# Reading a nanobody interface through its side chains

The target was a cold-shock protein from Hyphomicrobiales, possibly a single domain of it.

Target sequence: MSAHRFAVGLSVRLRDRSHISPNAAETYRITAIMPVRDSQPQYRIRNDELGQDRVSKEENLEPIEWGMPRH

Starting nanobody (VHH), numbered sequentially along the chain: QVQLQESGGGLVQAGGSLRLSCAASGRTSSIDAMGWFRKAPGKEREFVAAIRLESGSTYYADSVKGRFAFSRDNAKNTVYLQMNSLKPEDTAVYYCVAKTDSGKFTLLIEDFKYWGQGTQVTVSS

Structure prediction before any mutation:
Amino acid sequence: MSAHRFAVGLSVRLRDRSHISPNAAETYRITAIMPVRDSQPQYRIRNDELGQDRVSKEENLEPIEWGMPRH
Amino acid sequence: QVQLQESGGGLVQAGGSLRLSCAASGRTSSIDAMGWFRKAPGKEREFVAAIRLESGSTYYADSVKGRFAFSRDNAKNTVYLQMNSLKPEDTAVYYCVAKTDSGKFTLLIEDFKYWGQGTQVTVSS
């Protein structure tokens, strides 16, 4: 029933548009799906190395490319 | 149409191991990747792991990295998930999933069109 495109357990990156800071390749793992707000799916996400836990709208998340070769 | 059949679930003590199997049948040539989700009572469905069949590339959820590992039959229609160092929090119904040719290199829930019926894994403390 949910419009959520990401699942708990997956890693994502924040789409860093506004001020920022290092557009580090920092990744977060999805720890919970959250109710839709303002017509946007939401997620609780966490970066364990930094101890950061936050809620993000789906529009602010990018999927991690998987299985792509890298140099 | 693709059908997925899981096996290998069961009851095991914490610290133990199980190997899950998933056999695909039907239009298997369309399968790009296979993987596992799990669902425990009172929790949201959780991604566990996936493997690209052509390349063998794997992706694991952080909660299982280092403990779970894929392998597969030479036929590529059967994948296995070796689950080691099992913890009570790994208790769940494990669903085999398959994603068809989409050309995408990302993991989205909508890409997993086929789901098995599930196999119960119970880890006692």

Every structure and binding outcome here came from computer prediction rather than measurement.

## 1. Lys99→Arg

The binder's Lys99, in CDR3, had no steady contact with the target. The predicted call on Lys99→Arg, against the starting design: better.

Arg99 made no steady contact either. Elsewhere, binder Phe105 gained packing on target Gly67 and Pro69. Binder Tyr59 gained packing on target Leu10 but lost a hydrogen bond to Ser11, and binder Ile109 left target Ala7. Any benefit was probably indirect, perhaps through the shape of CDR3. This candidate became the best design so far.

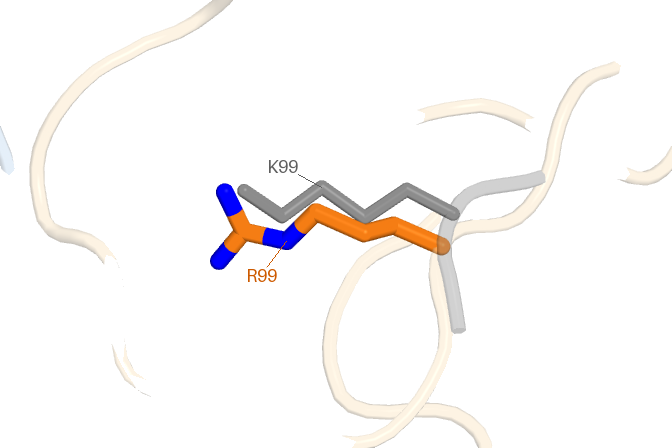
Lys99→Arg, with the old side chain gray and the new one orange; target residues, blue in the close-ups, are too distant to be drawn here. In every panel, a dashed line is a polar contact in that particular model; the text goes by what most predictions agree on, which may be fewer bonds.

## 2. Thr106→Lys/Glu110→Gln

In CDR3, Thr106 rested on target Pro63 and Glu65, while Glu110 formed a salt bridge with target Arg5. Together, these replacements were predicted to strongly disfavor binding.

No reliable pose emerged. Lysine may have been too long for the spot beside Pro63, and glutamine lacks the charge for a salt bridge, but their effects could not be separated. Both were dropped.

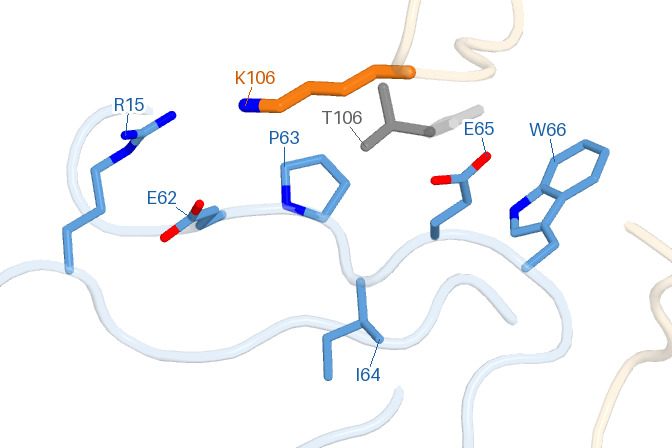
Thr106→Lys, shown with target Arg15 and Glu62 through Trp66.

## 3. Phe105→Thr

Phe105 in CDR3 lay across target Glu65, Gly67, Met68 and Pro69, and hydrogen-bonded to Trp66 backbone to backbone. Compared with the best design so far, the Phe105→Thr variant was predicted to bind far more weakly.

Thr105 kept the backbone bond but none of the packing, and binder Ala61 lost touch with target Gly9. A small polar side chain apparently could not cover the surface that the ring had. Phe105 stayed.

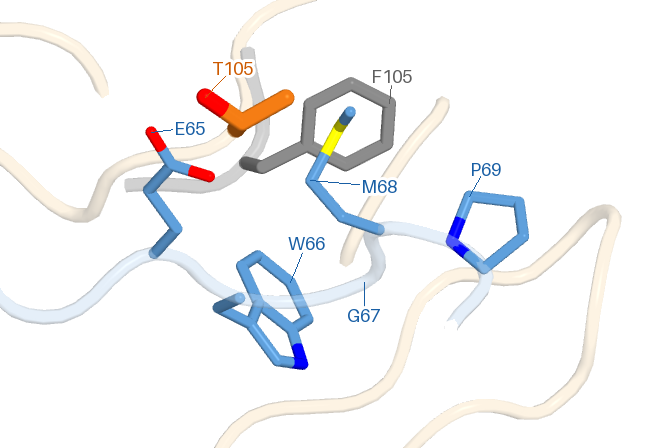
Phe105→Thr beside target Glu65 through Pro69.

## 4. Ile109→Glu

Ile109 in CDR3 packed against target Arg5 and shared a backbone hydrogen bond with it. Ile109→Glu was expected to leave the binder much less able to bind the target.

The candidate could not be placed with confidence and was discarded. Glutamate might seem a natural partner for arginine, but this position probably needed nonpolar packing beside the paired backbones, where a charge would be costly to shield from water.

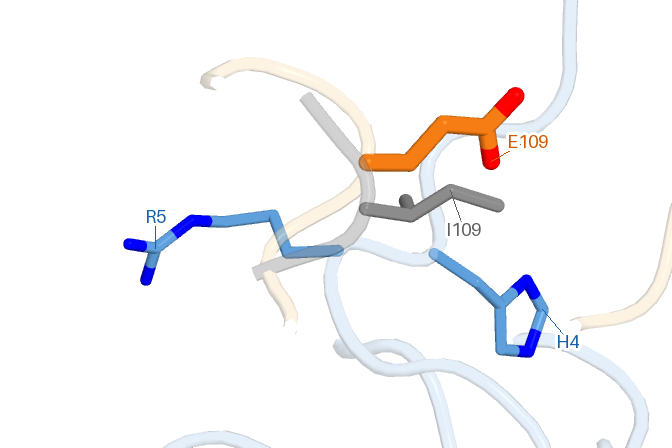
Ile109→Glu beside target His4 and Arg5.

## 5. Leu107→Tyr/Leu108→Met

These CDR3 leucines touched different patches of the target: Leu107 met Leu10 and Trp66, and Leu108 met Arg5 and Phe6. The computed call on the pair: far worse.

The model gave no dependable pose. Tyrosine may have crowded the space between target Leu10 and Trp66, though the more flexible methionine could also have contributed. Neither was kept.

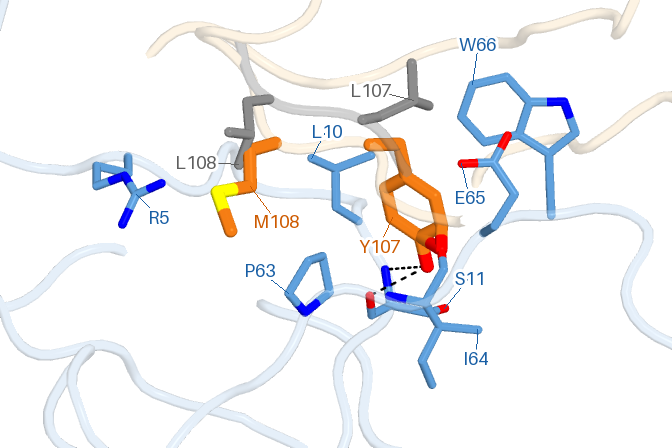
Leu107→Tyr/Leu108→Met, shown with target Arg5, Leu10, Ser11 and Pro63 through Trp66.

## 6. Ser57→Met/Phe105→Ile

Ser57 in CDR2 only grazed target Trp66 and Gly67, while Phe105 covered the stretch from Glu65 to Pro69. This pair of replacements was predicted to weigh heavily against binding.

No convincing complex formed in the model, and the pair was rejected. Branched isoleucine may have been a poor substitute for a flat ring, and methionine added bulk near the same target loop.

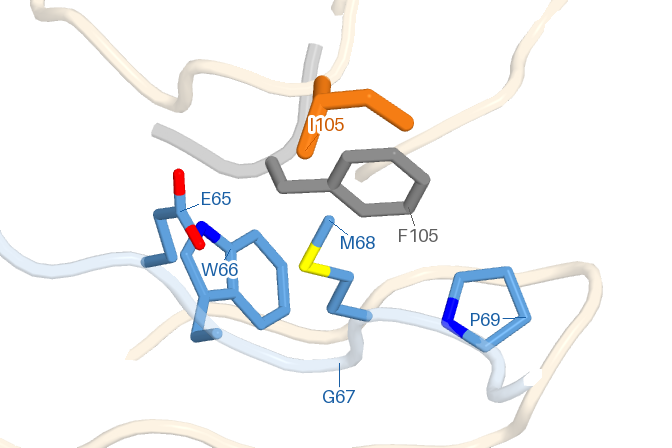
Phe105→Ile near target Glu65 through Pro69, with the variant laid onto the earlier design's pose.

## 7. Thr58→Lys/Phe105→Tyr

Thr58 in CDR2 brushed target Trp66, and Phe105 packed on the residues around it. Set against the best design so far, the variant was computed to bind much more weakly.

Its pose was uncertain, and it was set aside. Tyrosine preserves the ring, so either its added hydroxyl or the new charge at 58 may have been unwelcome. The pairing left that question open.

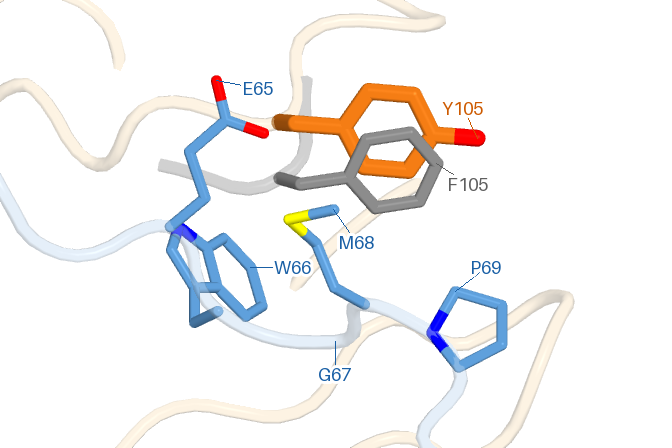
Phe105→Tyr beside target Glu65 through Pro69.

## 8. Leu108→His/Ile109→Val

Binder Leu108 lay against target Arg5 and Phe6, and Ile109 held Arg5 through packing and a backbone bond. These replacements were expected to leave the binder far less able to bind.

There was no trustworthy pose to inspect. Histidine put a polar ring into a nonpolar contact, plausibly a larger disturbance than shortening isoleucine to valine, but neither was tested alone. Both were abandoned.

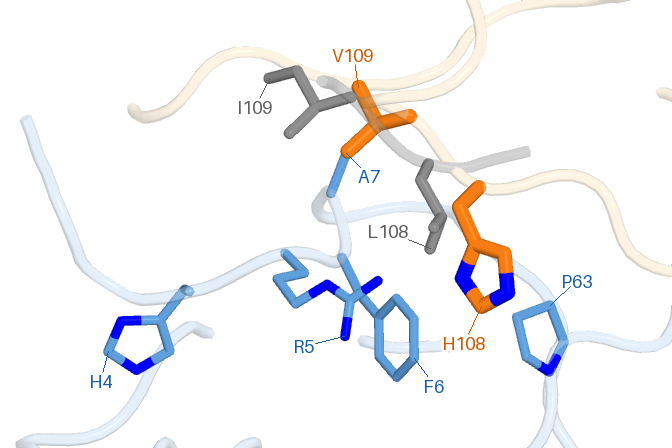
Leu108→His/Ile109→Val, shown with target His4 through Ala7 and Pro63.

## 9. Ala50→Phe/Ser57→Thr

In CDR2, Ala50 packed on target Trp66, and Ser57 lightly touched Trp66 and Gly67. The predicted call on this candidate: worse.

Phe50 still met Trp66, and Thr57 packed on Gly67. Binder Tyr59 regained its hydrogen bond to target Ser11, while Ala61 lost target Gly9. These contacts did not explain the decline, although phenylalanine may have been too bulky beside the tryptophan. The candidate was not kept.

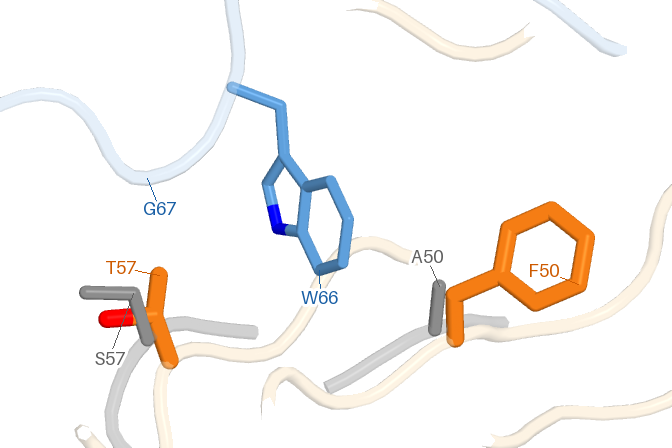
Ala50→Phe/Ser57→Thr beside target Trp66 and Gly67.

## 10. Tyr59→His

Tyr59 in CDR2 packed on target Leu10 and Trp66 and hydrogen-bonded to the backbone of Ser11. Tyr59→His was predicted to disfavor binding.

His59 retained only the Trp66 contact, although binder Ile109 recovered its packing on target Ala7. The shorter side chain probably could not span both parts of the target as tyrosine's ring and hydroxyl had. Tyr59 remained.

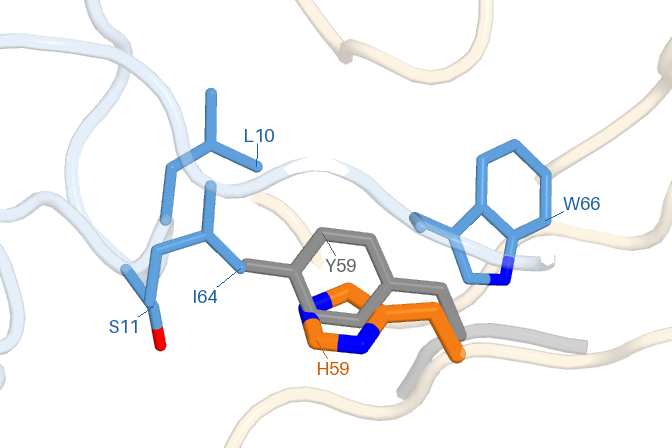
Tyr59→His, shown with target Leu10, Ser11, Ile64 and Trp66.

## 11. Arg52→Lys/Tyr59→Glu

Arg52 in CDR2 leaned on target Trp66, while Tyr59 linked Trp66 with Leu10 and Ser11. Relative to the best design so far, the variant was modelled as a far weaker binder.

Both new residues touched Trp66, and Glu59 formed a salt bridge with target Arg70. However, position 59 lost Leu10 and Ser11, and binder Phe105 lost target Gly67 and Pro69. The new charge pair apparently could not make up for those losses, and both replacements were dropped.

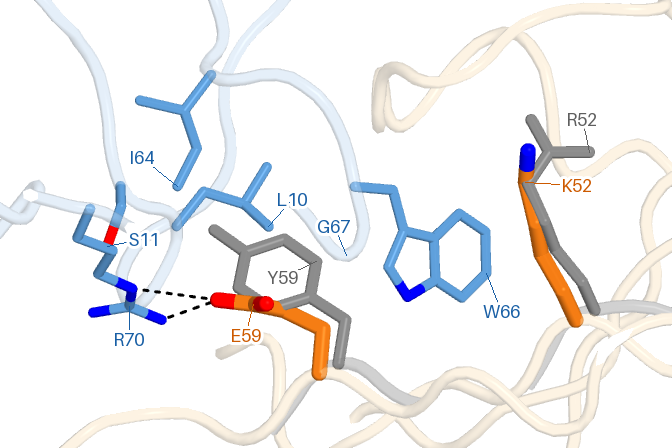
Arg52→Lys/Tyr59→Glu, shown with target Leu10, Ser11, Ile64, Trp66, Gly67 and Arg70.

## 12. Phe105→Pro

Binder Phe105 combined broad packing on the target loop with a backbone bond to Trp66. Phe105→Pro was expected to leave the binder much less able to engage the target.

No credible pose was found, and phenylalanine stayed. Proline lacks both an aromatic ring and a backbone amide hydrogen, and it restricts the chain's shape, so it may have disrupted packing and backbone pairing at once.

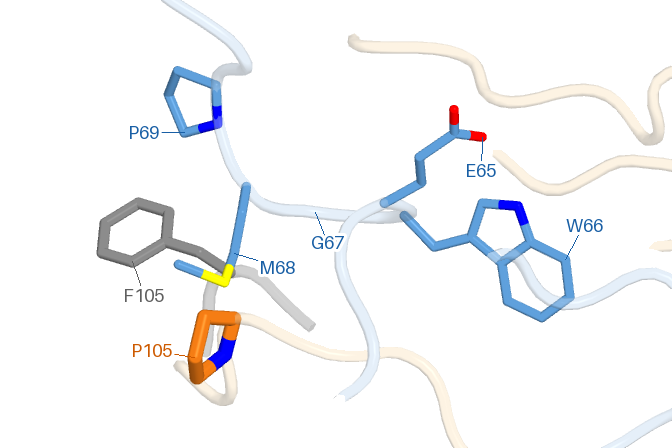
Phe105→Pro beside target Glu65 through Pro69.

## 13. Phe105→Leu/Ile109→Val

Phe105 reached from target Glu65 to Pro69, and Ile109 sat against target Arg5. The computed call on these two replacements: worse.

Both backbone bonds survived, and Val109 packed on Phe6 and Ala7 as well as Arg5. Leu105 kept Glu65 but lost Gly67, Met68 and Pro69, which made its shorter reach the likelier cause. Neither replacement was carried forward.

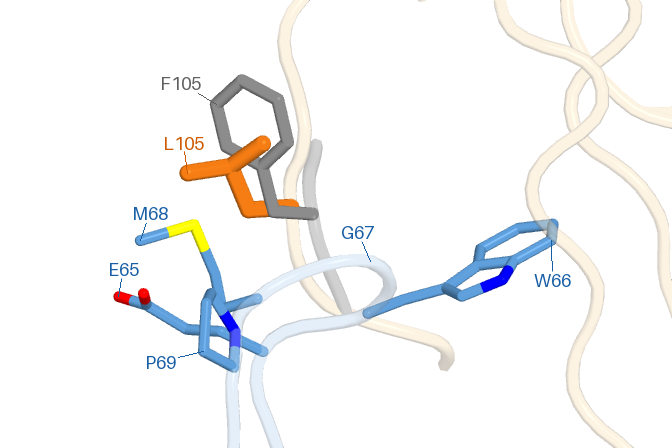
Phe105→Leu beside target Glu65 through Pro69.

## 14. Ala50→Val/Thr106→Val

Binder Ala50 touched target Trp66, and Thr106 touched target Pro63 and Glu65. Together, these replacements were predicted to strongly favor binding.

The valines kept the same partners, while binder Ala61 and Asp62 lost target Gly9 and Arg29, respectively. The gain may therefore have come from a better fit at existing contacts. Val50 added modest bulk against the tryptophan, and Val106 exchanged a hydroxyl for a methyl beside the proline. Neither could be credited alone, and both entered the best design so far.

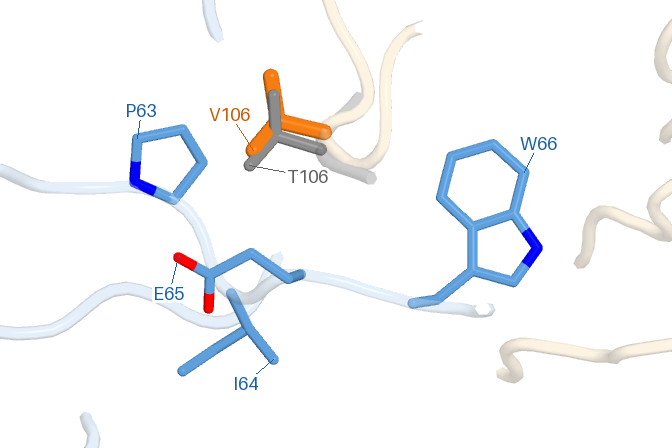
Thr106→Val beside target Pro63 through Trp66.

## 15. Leu107→Val/Glu110→Tyr

In the updated binder, Leu107 packed on target Leu10, and Glu110 still had its salt bridge to target Arg5. Against that design, the variant was predicted to bind more tightly.

Val107 touched both Leu10 and Trp66. Tyr110 packed on target Met1 and hydrogen-bonded to the backbone of Ser2, while binder Leu108 lost Arg5. The salt bridge was evidently dispensable in this combination, perhaps offset by the new hold on the target's N-terminus or a snugger fit at 107. Both replacements were carried forward.

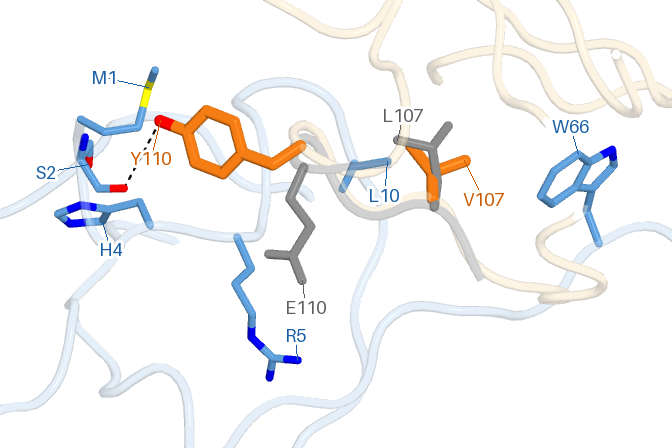
Leu107→Val/Glu110→Tyr, shown with target Met1, Ser2, His4, Arg5, Leu10 and Trp66.

## 16. Ala33→Gly/Val106→Ile

Ala33 in CDR1 packed on target Trp66, and Val106 on target Pro63 and Glu65. The pair was expected to leave the binder less able to bind.

Gly33 hardly reached Trp66, while Ile106 kept its partners. Binder Phe112 gained contact with Trp66, but Ser57 lost a backbone hydrogen bond to it, and Phe105 lost target Glu65 and Gly67. Removing a methyl at one site and adding bulk at another may have shifted the target loop. Both were rejected.

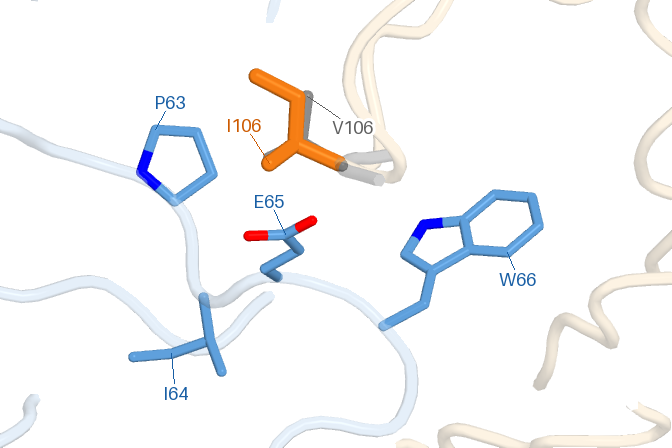
Val106→Ile beside target Pro63 through Trp66.

## 17. Arg52→Met

Binder Arg52 now lay against target Trp66 and Gly67. The predicted call on Arg52→Met: far worse.

The candidate had no well-defined pose, and arginine stayed. Methionine offers length but lacks the flat, charged guanidinium group that can stack on tryptophan. That group may have mattered, which would also fit the poor showing of the earlier Lys52 pair.

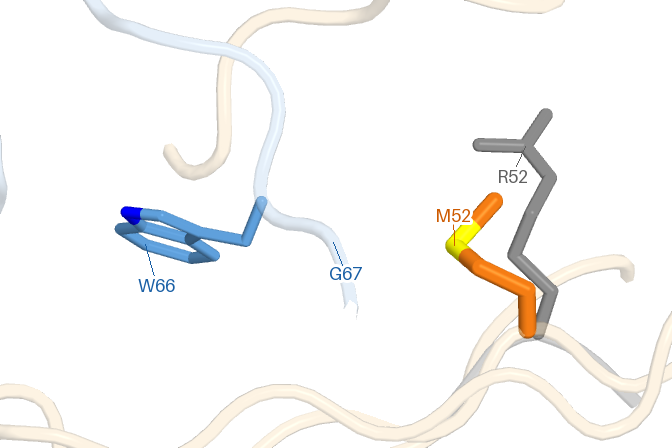
Arg52→Met beside target Trp66 and Gly67.

## 18. Phe105→Leu/Tyr110→Leu

Phe105 covered target Glu65, Gly67, Met68 and Pro69, while Tyr110 engaged target Met1 and Ser2. These replacements were predicted to disfavor binding.

Leu105 again kept only Glu65 and the backbone bond to Trp66. Leu110 packed on Arg5 and gave up Met1 and Ser2. Lost reach at either position could have explained the decline, and neither leucine was kept.

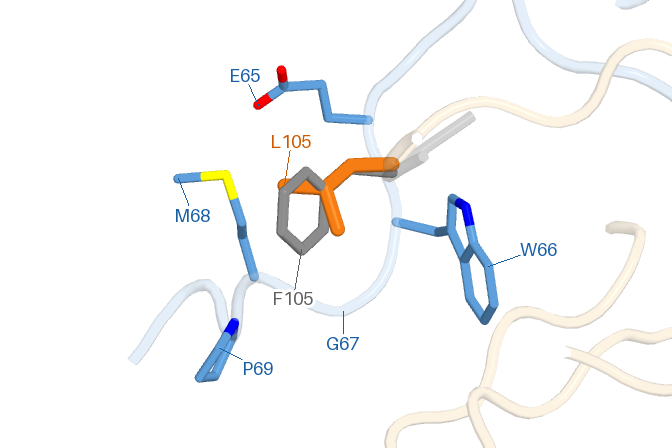
Phe105→Leu beside target Glu65 through Pro69.

## What this target wants from a binder

The best design overall was candidate 15, carrying Ala50→Val/Lys99→Arg/Thr106→Val/Leu107→Val/Glu110→Tyr. It had a confidently modelled interface and was predicted to bind far better than the starting nanobody.

Final sequence: QVQLQESGGGLVQAGGSLRLSCAASGRTSSIDAMGWFRKAPGKEREFVAVIRLESGSTYYADSVKGRFAFSRDNAKNTVYLQMNSLKPEDTAVYYCVARTDSGKFVVLIYDFKYWGQGTQVTVSS

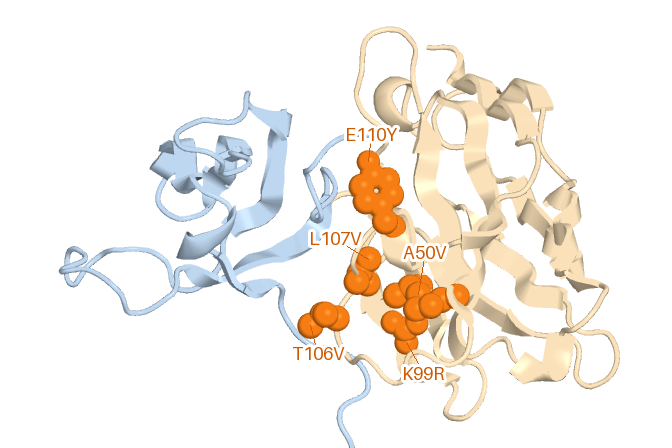
The whole final complex, with the target pale blue, the binder pale orange and the side chains that differ from the start as orange spheres.

The predictions favored a close fit around target Trp66, supplied by binder Ala33, Val50, Arg52, Ser57, Tyr59, Phe105 and Val107. They preferred phenylalanine at 105 to cover the adjoining loop, arginine at 52, and tyrosine at 59 to reach target Leu10 and Ser11. Compact valines suited 50, 106 and 107, although each arrived with a second replacement. Arg99 helped without steady contact of its own.

Along the target's N-terminal stretch, the predictions favored nonpolar Leu108 and Ile109 against Phe6 and Arg5, with Tyr110 reaching Met1 and Ser2. Backbone bonds from binder Phe47, Phe105 and Ile109 to target Val8, Trp66 and Arg5 persisted from the starting design to the final one. Framework Phe37, Glu44 and Glu46 also packed on target Ala7, Ile33 and Val8, but no framework position was varied.

The predictions argued against shrinking 59 or 105, removing arginine from 52, or placing a negative charge at 109. Less certainly, they discouraged large side chains at 50, 106 and 107 and a polar one at 108. Overall, they favored well-sized packing and intact backbone pairing over opportunities for salt bridges.